# Reading the interface between a minibinder and TsaE

The target is TsaE from Candidatus Caldatribacterium, a protein that helps make the tRNA modification threonylcarbamoyladenosine. Its site combines a helical surface of acidic and hydrophobic residues with neighboring loops rich in proline and glycine.

Target sequence: MREVAFWRTESPEETKRLGKEFVLGFCRPPVLVLLSGELGAGKTVFVKGMAQALGIPESEVRSPTFSLVHEYSGKPYPLYHMDFYRLSRWEEVVDLGFPEYLEGGGIVVVEWGEKFLSFFPPPFFWVQIGIVDECVRHIRVTHSGGGDDSRP

The binder has 71 residues and meets this site with two helices joined by a loop.

Starting binder: MEKEERKKEVERLKRFVRFAAKMAAKYISFLASPENPPESPEELAELYERFGGFLEKQFETALKLLAKILQ

Structure prediction before any mutation:
Amino acid sequence: MREVAFWRTESPEETKRLGKEFVLGFCRPPVLVLLSGELGAGKTVFVKGMAQALGIPESEVRSPTFSLVHEYSGKPYPLYHMDFYRLSRWEEVVDLGFPEYLEGGGIVVVEWGEKFLSFFPPPFFWVQIGIVDECVRHIRVTHSGGGDDSRP
Amino acid sequence: MEKEERKKEVERLKRFVRFAAKMAAKYISFLASPENPPESPEELAELYERFGGFLEKQFETALKLLAKILQ
């Protein structure tokens, strides 16, 4: 695991902008993104930024805590938005059809995905959003390797 | 468990095993890749320990699924 970015944000709008820049600068689909942070840290705000990079209206992006999976038809790639908060066993992740989403050629972003961190093979990104202050967040981006230097 | 439910659990186990095999293959490719060389003996040991832990978790999950079928 290697840190590839560290950001400080002072507003939700900055967090959203960084979600967009993350997709444009780092994502080379198919890609898995694990997204962690306390409740209210800004995970869904970050995903709204990711959606903007793909031409998906942010108003369509909602937390999938109860539905578990939301699929968005992005351009040029689909965005699969998942939330593992309510899951406790790895086989439940498989039952969701997670393997098929990984093979779907798009971006798979999983809120609370670090709950199963040791179950995911590299490569993947791990985006950690920490609350520093009421309006201040730290965003740490780590990459598990594999495809990172594939820019031969 | 009912006959129909047992069939569903067997299919769930088969699906899991296939997925776990694909994940293990990806992990092995990552370990063999020169683009992510460990920078020290300690990093190398950590990489293989994590792979061992990954395999153990897949095995434990498969055993739980199998145990349900055998009841």
């Amino acid at each position: 695991m290697r840190e590839v970015a560290f950001w400080r944000t002072e507003s939700p709008e900055e967090t959203k902008r960084l979600g967009k820049e993350f997709v444009l600068g780092f994502c080379r689909p198919p890609v898995l993104v694990l997204l962690s942070g306390e409740l209210g840290a800004g995970k869904t705000v970050f995903v709204k930024g990711m959606a903007q990079a793909l031409g998906i209206p942010e108003s369509e992006v909602r937390s999938p805590t109860f539905s578990l999976v939301h699929e968005y038809s992005g351009k040029p790639y689909p965005l699969y938005h998942m939330d593992f908060y309510r899951l406790s066993r790895w086989e439940e992740v498989v039952d969701l059809g997670f393997p098929e989403y990984l093979e779907g050629g798009g971006i798979v972003v999983v809120e609370w995905g670090e709950k199963f961190l040791s179950f995911f093979p590299p490569p993947f990104f791990w985006v950690q959003i920490g609350i520093v202050d009421e309006c201040v967040r730290h965003i740490r981006v780590t990459h598990s390797g594999g495809g990172d230097d594939s820019r031969p | 468990m009912e006959k129909e439910e047992r069939k569903k659990e067997v299919e769930r186990l088969k699906r899991f095993v296939r997925f776990a095999a694909k994940m293990a293959a990806k992990y092995i490719s990552f370990l063999a890749s020169p683009e992510n060389p460990p920078e020290s003996p300690e990093e190398l040991a950590e990489l293989y320990e994590r792979f061992g832990g990954f395999l153990e978790k897949q095995f434990e999950t498969a055993l739980k699924l199998l145990a349900k079928i055998l009841q």

All structures here are computed, so every effect on binding is a prediction rather than a measurement. Each design edits the baseline, the best binder so far, and is compared with it.

## The loop and the helix faces

What does E35D do? The binder's E35 sits in the loop, without lasting contact with the target.

Prediction: Binding is expected to stay about the same, so E35 remains. The variant's placement is uncertain, but shortening an unengaged side chain while keeping its charge plausibly matters little.

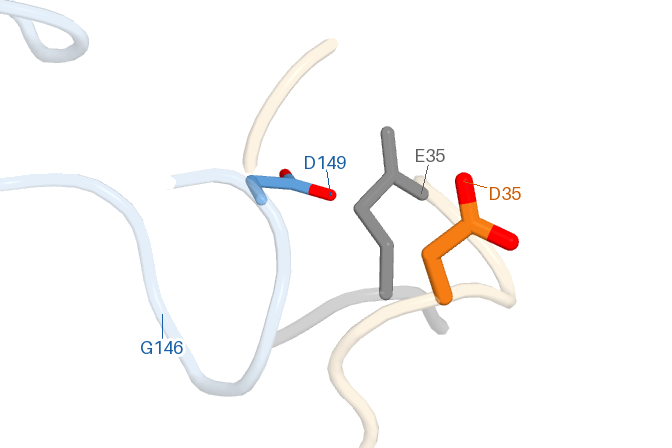
E35D is shown with the old side chain in gray, the new one in orange, and target G146 and D149 in blue. The close-ups each come from a single predicted structure, whose polar contacts are dashed; a bond that most other predictions lack is treated as absent in the text.

What about R12P, in helix 1, where the arginine forms a salt bridge with target D95?

Prediction: Modeled affinity is essentially unchanged, and the baseline keeps R12. Proline makes no persistent target contact, which suggests that this salt bridge is dispensable here.

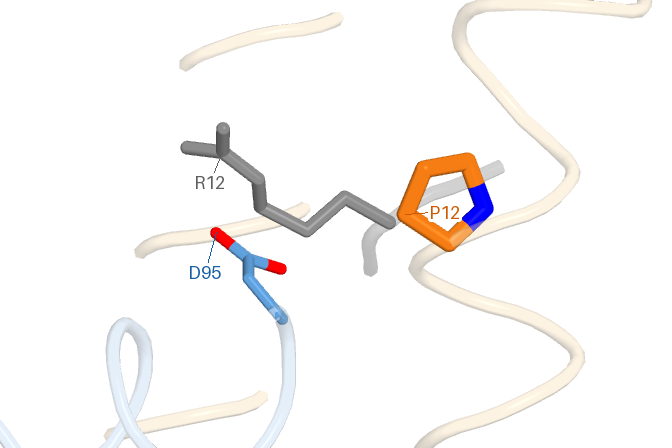
R12P is shown with target D95.

How does M23Q fare? This helix 1 methionine rests against target P121.

Prediction: The design is predicted to bind worse, so M23 stays. Its new contacts are uncertain, but a polar amide probably suits the proline's nonpolar ring less well than methionine does.

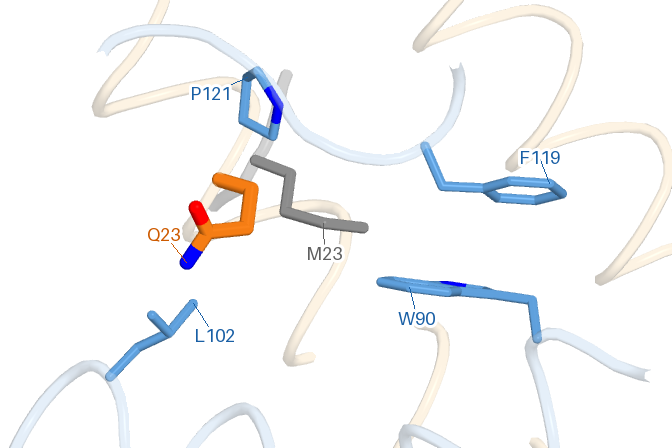
M23Q appears with target W90, L102, F119 and P121.

What happens with R50M, in helix 2, where the arginine only grazes target M1?

Prediction: Predicted affinity falls, and R50 is retained. The variant cannot be placed reliably, and so faint an original contact does not explain the loss.

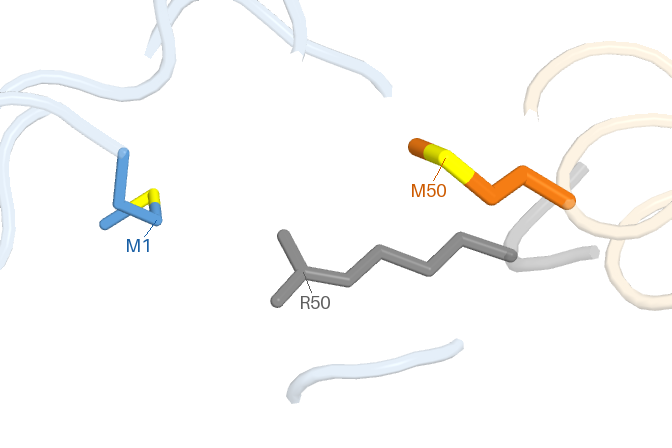
R50M is drawn with target M1.

How does K57P affect binding? The helix 2 lysine lies against target S118 and F119.

Prediction: The edit is expected to hurt and is set aside. No dependable bound arrangement emerges. Proline lacks a backbone hydrogen-bond donor and may distort the helix just where it meets the target.

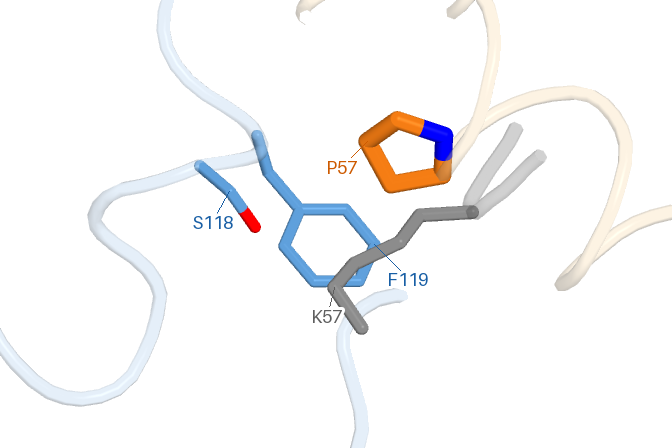
K57P is shown with target S118 and F119.

## Around target E91 and P122

What follows from K64R? This lysine, farther along helix 2, has no regular partner on the target.

Prediction: Predicted affinity rises, and K64R joins the baseline. Arginine forms a salt bridge with target E91 and lies against target R89. Its broad guanidinium group probably engages the acid well enough to outweigh the nearby positive charge.

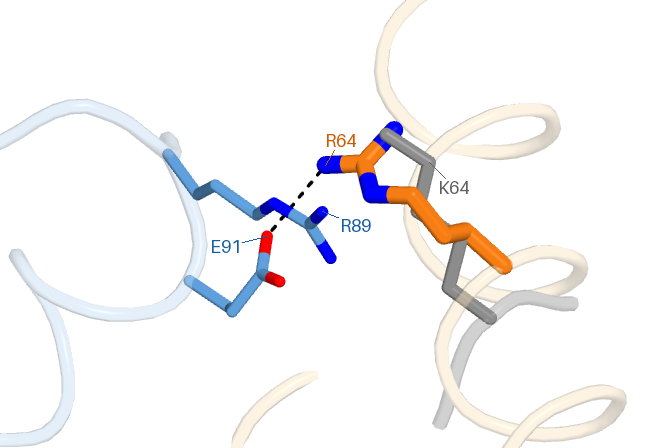
K64R appears with target R89 and E91.

What does F30I do in helix 1, where the phenylalanine covers target P122, P123 and G145?

Prediction: The design is predicted to bind far worse, so F30 stays. The new interface is unresolved, but a flat ring likely fits this proline and glycine surface better than a smaller, branched side chain.

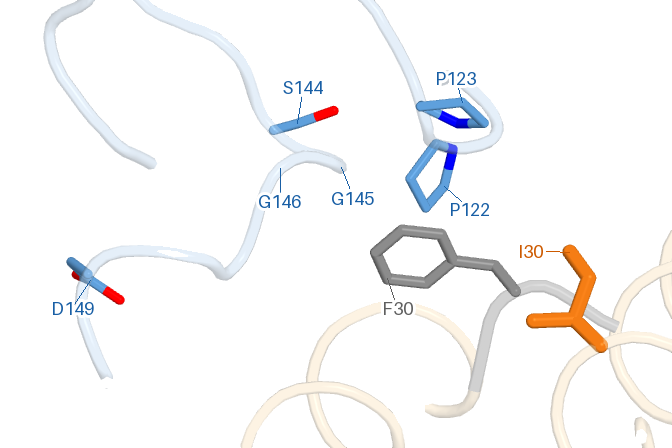
F30I is drawn with target residues including P122, P123 and G145.

What about T61I? The threonine, in helix 2, sits against target E91.

Prediction: Predicted affinity falls sharply, and the edit is dropped. Isoleucine's contacts cannot be assigned with confidence. It may crowd the interface, or put a greasy group beside a charge that prefers polar company.

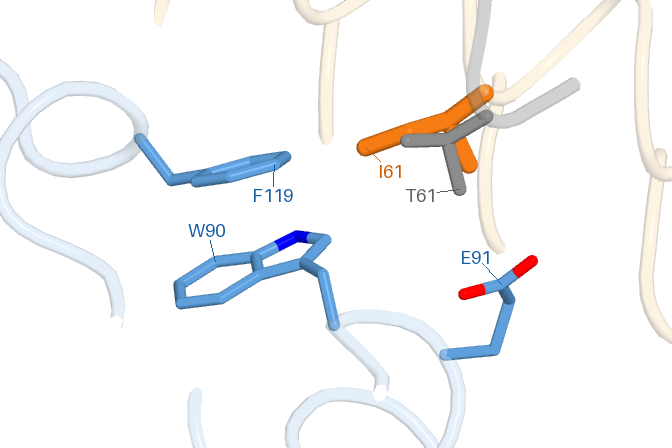
T61I is shown with target W90, E91 and F119.

How does L65V fare, a helical turn farther on, where the leucine also touches target E91?

Prediction: The edit is predicted to impair binding, leaving L65 in place. The bound geometry is uncertain, though valine's shorter reach and lower helix preference could both contribute.

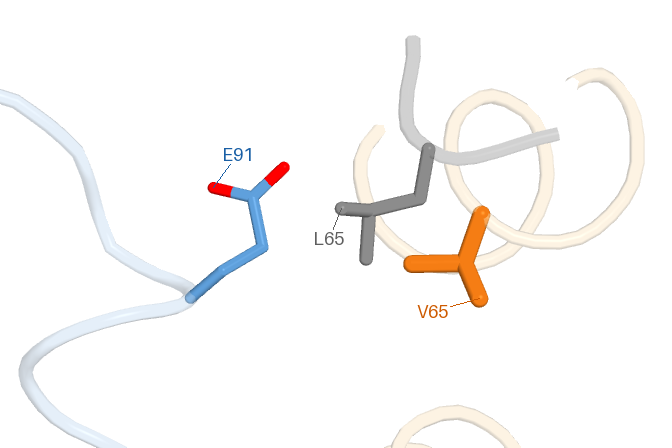
L65V appears with target E91.

What happens when F30L puts leucine in place of the ring facing target P122, P123 and G145?

Prediction: This is expected to hurt greatly, and F30 again stays. The variant has no reliable placement. With both aliphatic replacements faring poorly, the ring's size and shape seem to matter beyond hydrophobicity alone.

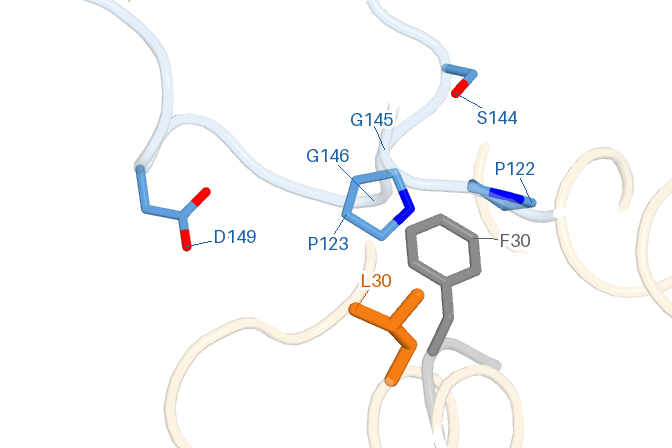
F30L is shown with target residues including P122, P123 and G145.

## Target E103 and the patch around F119

What is the effect of K22N? In helix 1, K22 makes a salt bridge with target E103.

Prediction: Modeled affinity falls, so the baseline keeps lysine. The short, neutral asparagine finds no lasting partner. Binder F19 also loses contact with target F98, and binder F54 with target F120, suggesting that the charge pair helps seat the hydrophobic face.

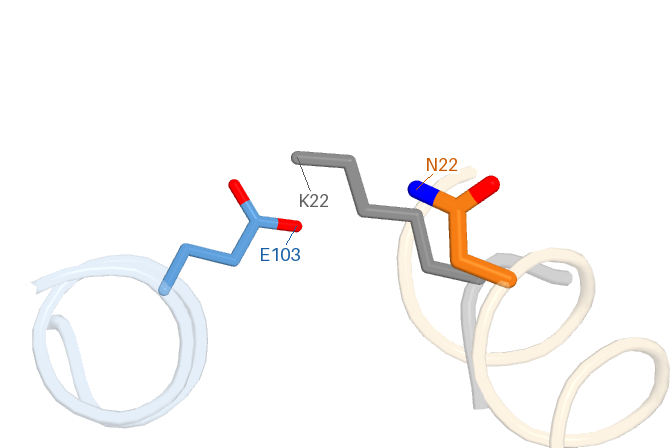
K22N is drawn with target E103.

How does Q58K fare? This helix 2 glutamine hydrogen-bonds to target W90 and to the backbone of target F119.

Prediction: The design is predicted to bind much worse, and Q58 remains. Lysine's position is uncertain. Glutamine can both donate and accept hydrogen bonds, whereas lysine only donates and brings a charge that may be costly beside these aromatic residues.

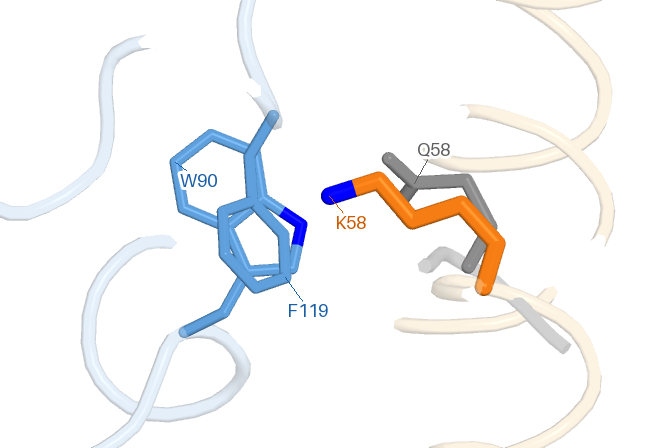
Q58K is laid onto the baseline's pose, with target W90 and F119.

What does Y27F change in helix 1, where the tyrosine leans on target P121 and P122?

Prediction: The edit is predicted to improve binding, and Y27F is carried forward with K64R. Phenylalanine touches the same prolines, so the contacts alone do not explain the gain. Perhaps the hydroxyl was costly to shield from water.

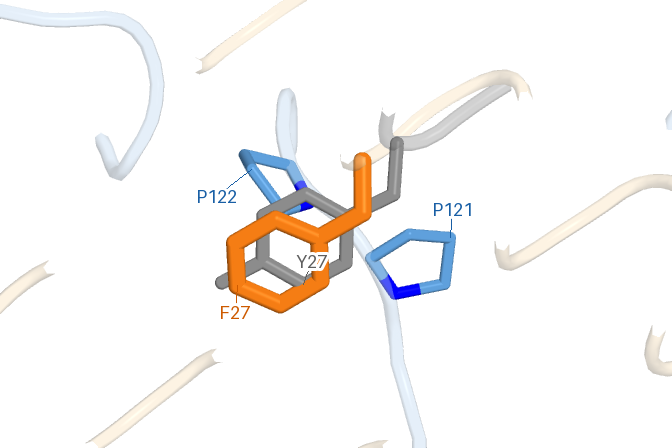
Y27F appears with target P121 and P122.

What about K57N? In the current baseline, this helix 2 lysine rests on target F119.

Prediction: Predicted affinity rises substantially, and K57N enters the baseline. Asparagine keeps that contact and adds hydrogen bonds to the side chain and backbone of target S118. Its short amide appears well placed to pair with these groups, something proline's side chain cannot offer.

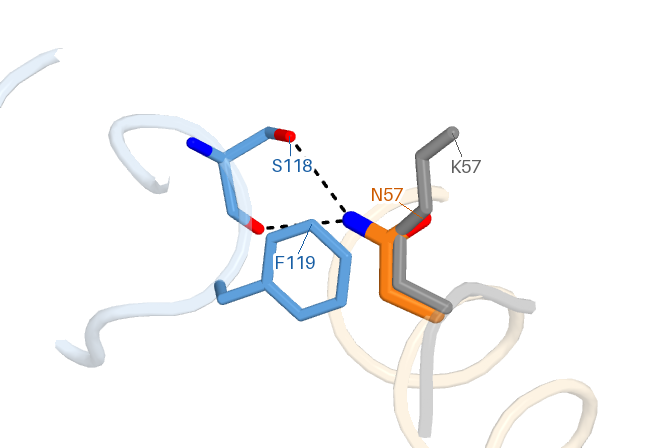
K57N is shown with target S118 and F119.

## The charged stretch from target R89 to D95

What happens when R64D reverses a charge in helix 2? The arginine pairs with target E91 while lying against the like-charged target R89.

Prediction: The reversal is expected to hurt, so R64 stays. Aspartate forms a salt bridge with target R89, but the bridge to E91 disappears, as does the contact between binder N36 and target G146. Pairing with the target's acid seems the more useful arrangement.

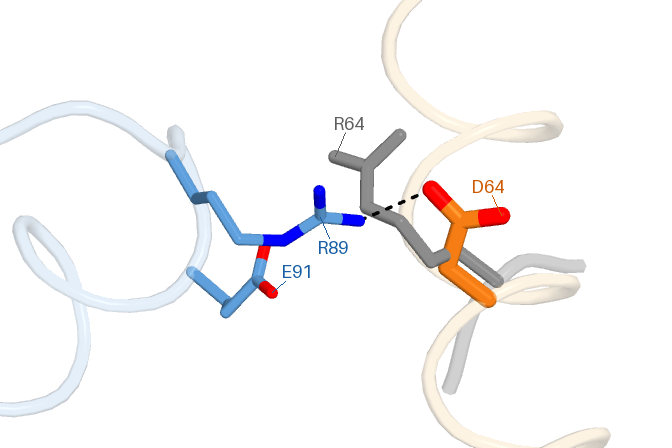
R64D is drawn with target R89 and E91.

How does R12Y fare? This helix 1 arginine now touches target E91 as well as bridging to target D95.

Prediction: The design is predicted to bind worse, and R12 is kept. Tyrosine touches both residues, hydrogen-bonding to target D95 and the backbone of target E91. Binder R15 gains packing and a backbone hydrogen bond with target V94, and binder F16 reaches target E91. However, binder N36 loses target G146, and binder R64 no longer lies against target R89.

Since proline was tolerated here in an earlier baseline, the lost salt bridge is unlikely to be the whole explanation. The bulky ring may instead shift how the binder sits.

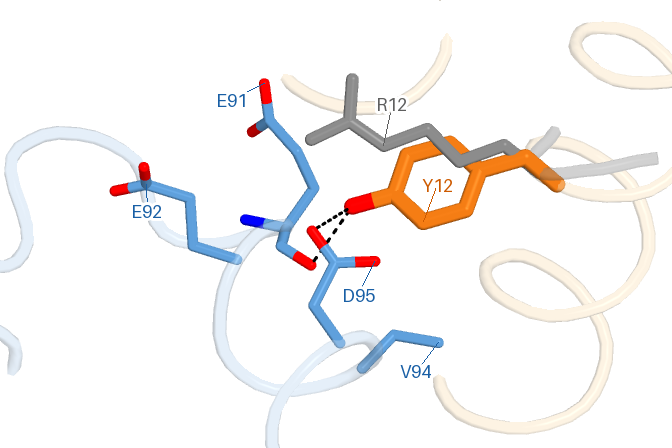
R12Y appears with target E91, E92, V94 and D95.

## The whole interface

The best design is Y27F+K57N+K64R, which is predicted to bind far better than the start and has a confidently modeled interface.

Final binder: MEKEERKKEVERLKRFVRFAAKMAAKFISFLASPENPPESPEELAELYERFGGFLENQFETALRLLAKILQ

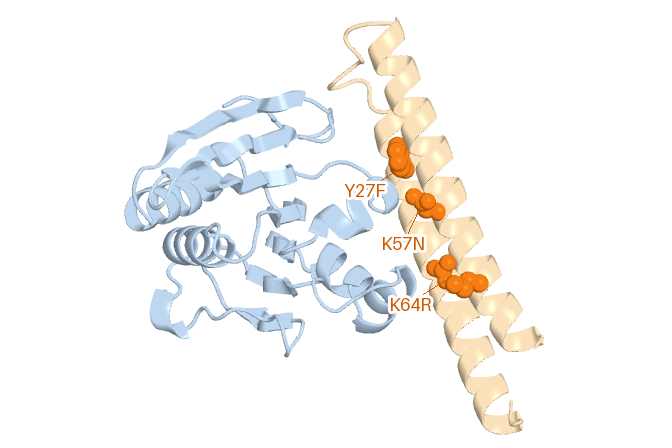
The final complex shows the target in pale blue and the binder in pale orange, with the Y27F+K57N+K64R side chains as orange spheres.

On binder helix 1, the predictions favor nonpolar side chains against the target's prolines: methionine at 23 and phenylalanine at 27 and 30. Beside them, K22 supplies a positive charge for target E103. Binder F16, F19 and F54 extend the hydrophobic face in the model, though no edit tests them.

On helix 2, they favor amides at 57 and 58 to hydrogen-bond with target S118, F119 and W90. Around target E91, the preferred binder residues are a small threonine at 61, arginine at 64 and leucine at 65. Arginine is also favored over methionine at 50, where it hydrogen-bonds to the backbone of target S144 in the final model.

The edits to avoid most, by predicted affinity, are isoleucine or leucine at binder position 30, isoleucine at 61 and lysine at 58. Smaller predicted penalties come with tyrosine at 12, asparagine at 22, glutamine at 23, proline at 57, aspartate at 64 and valine at 65.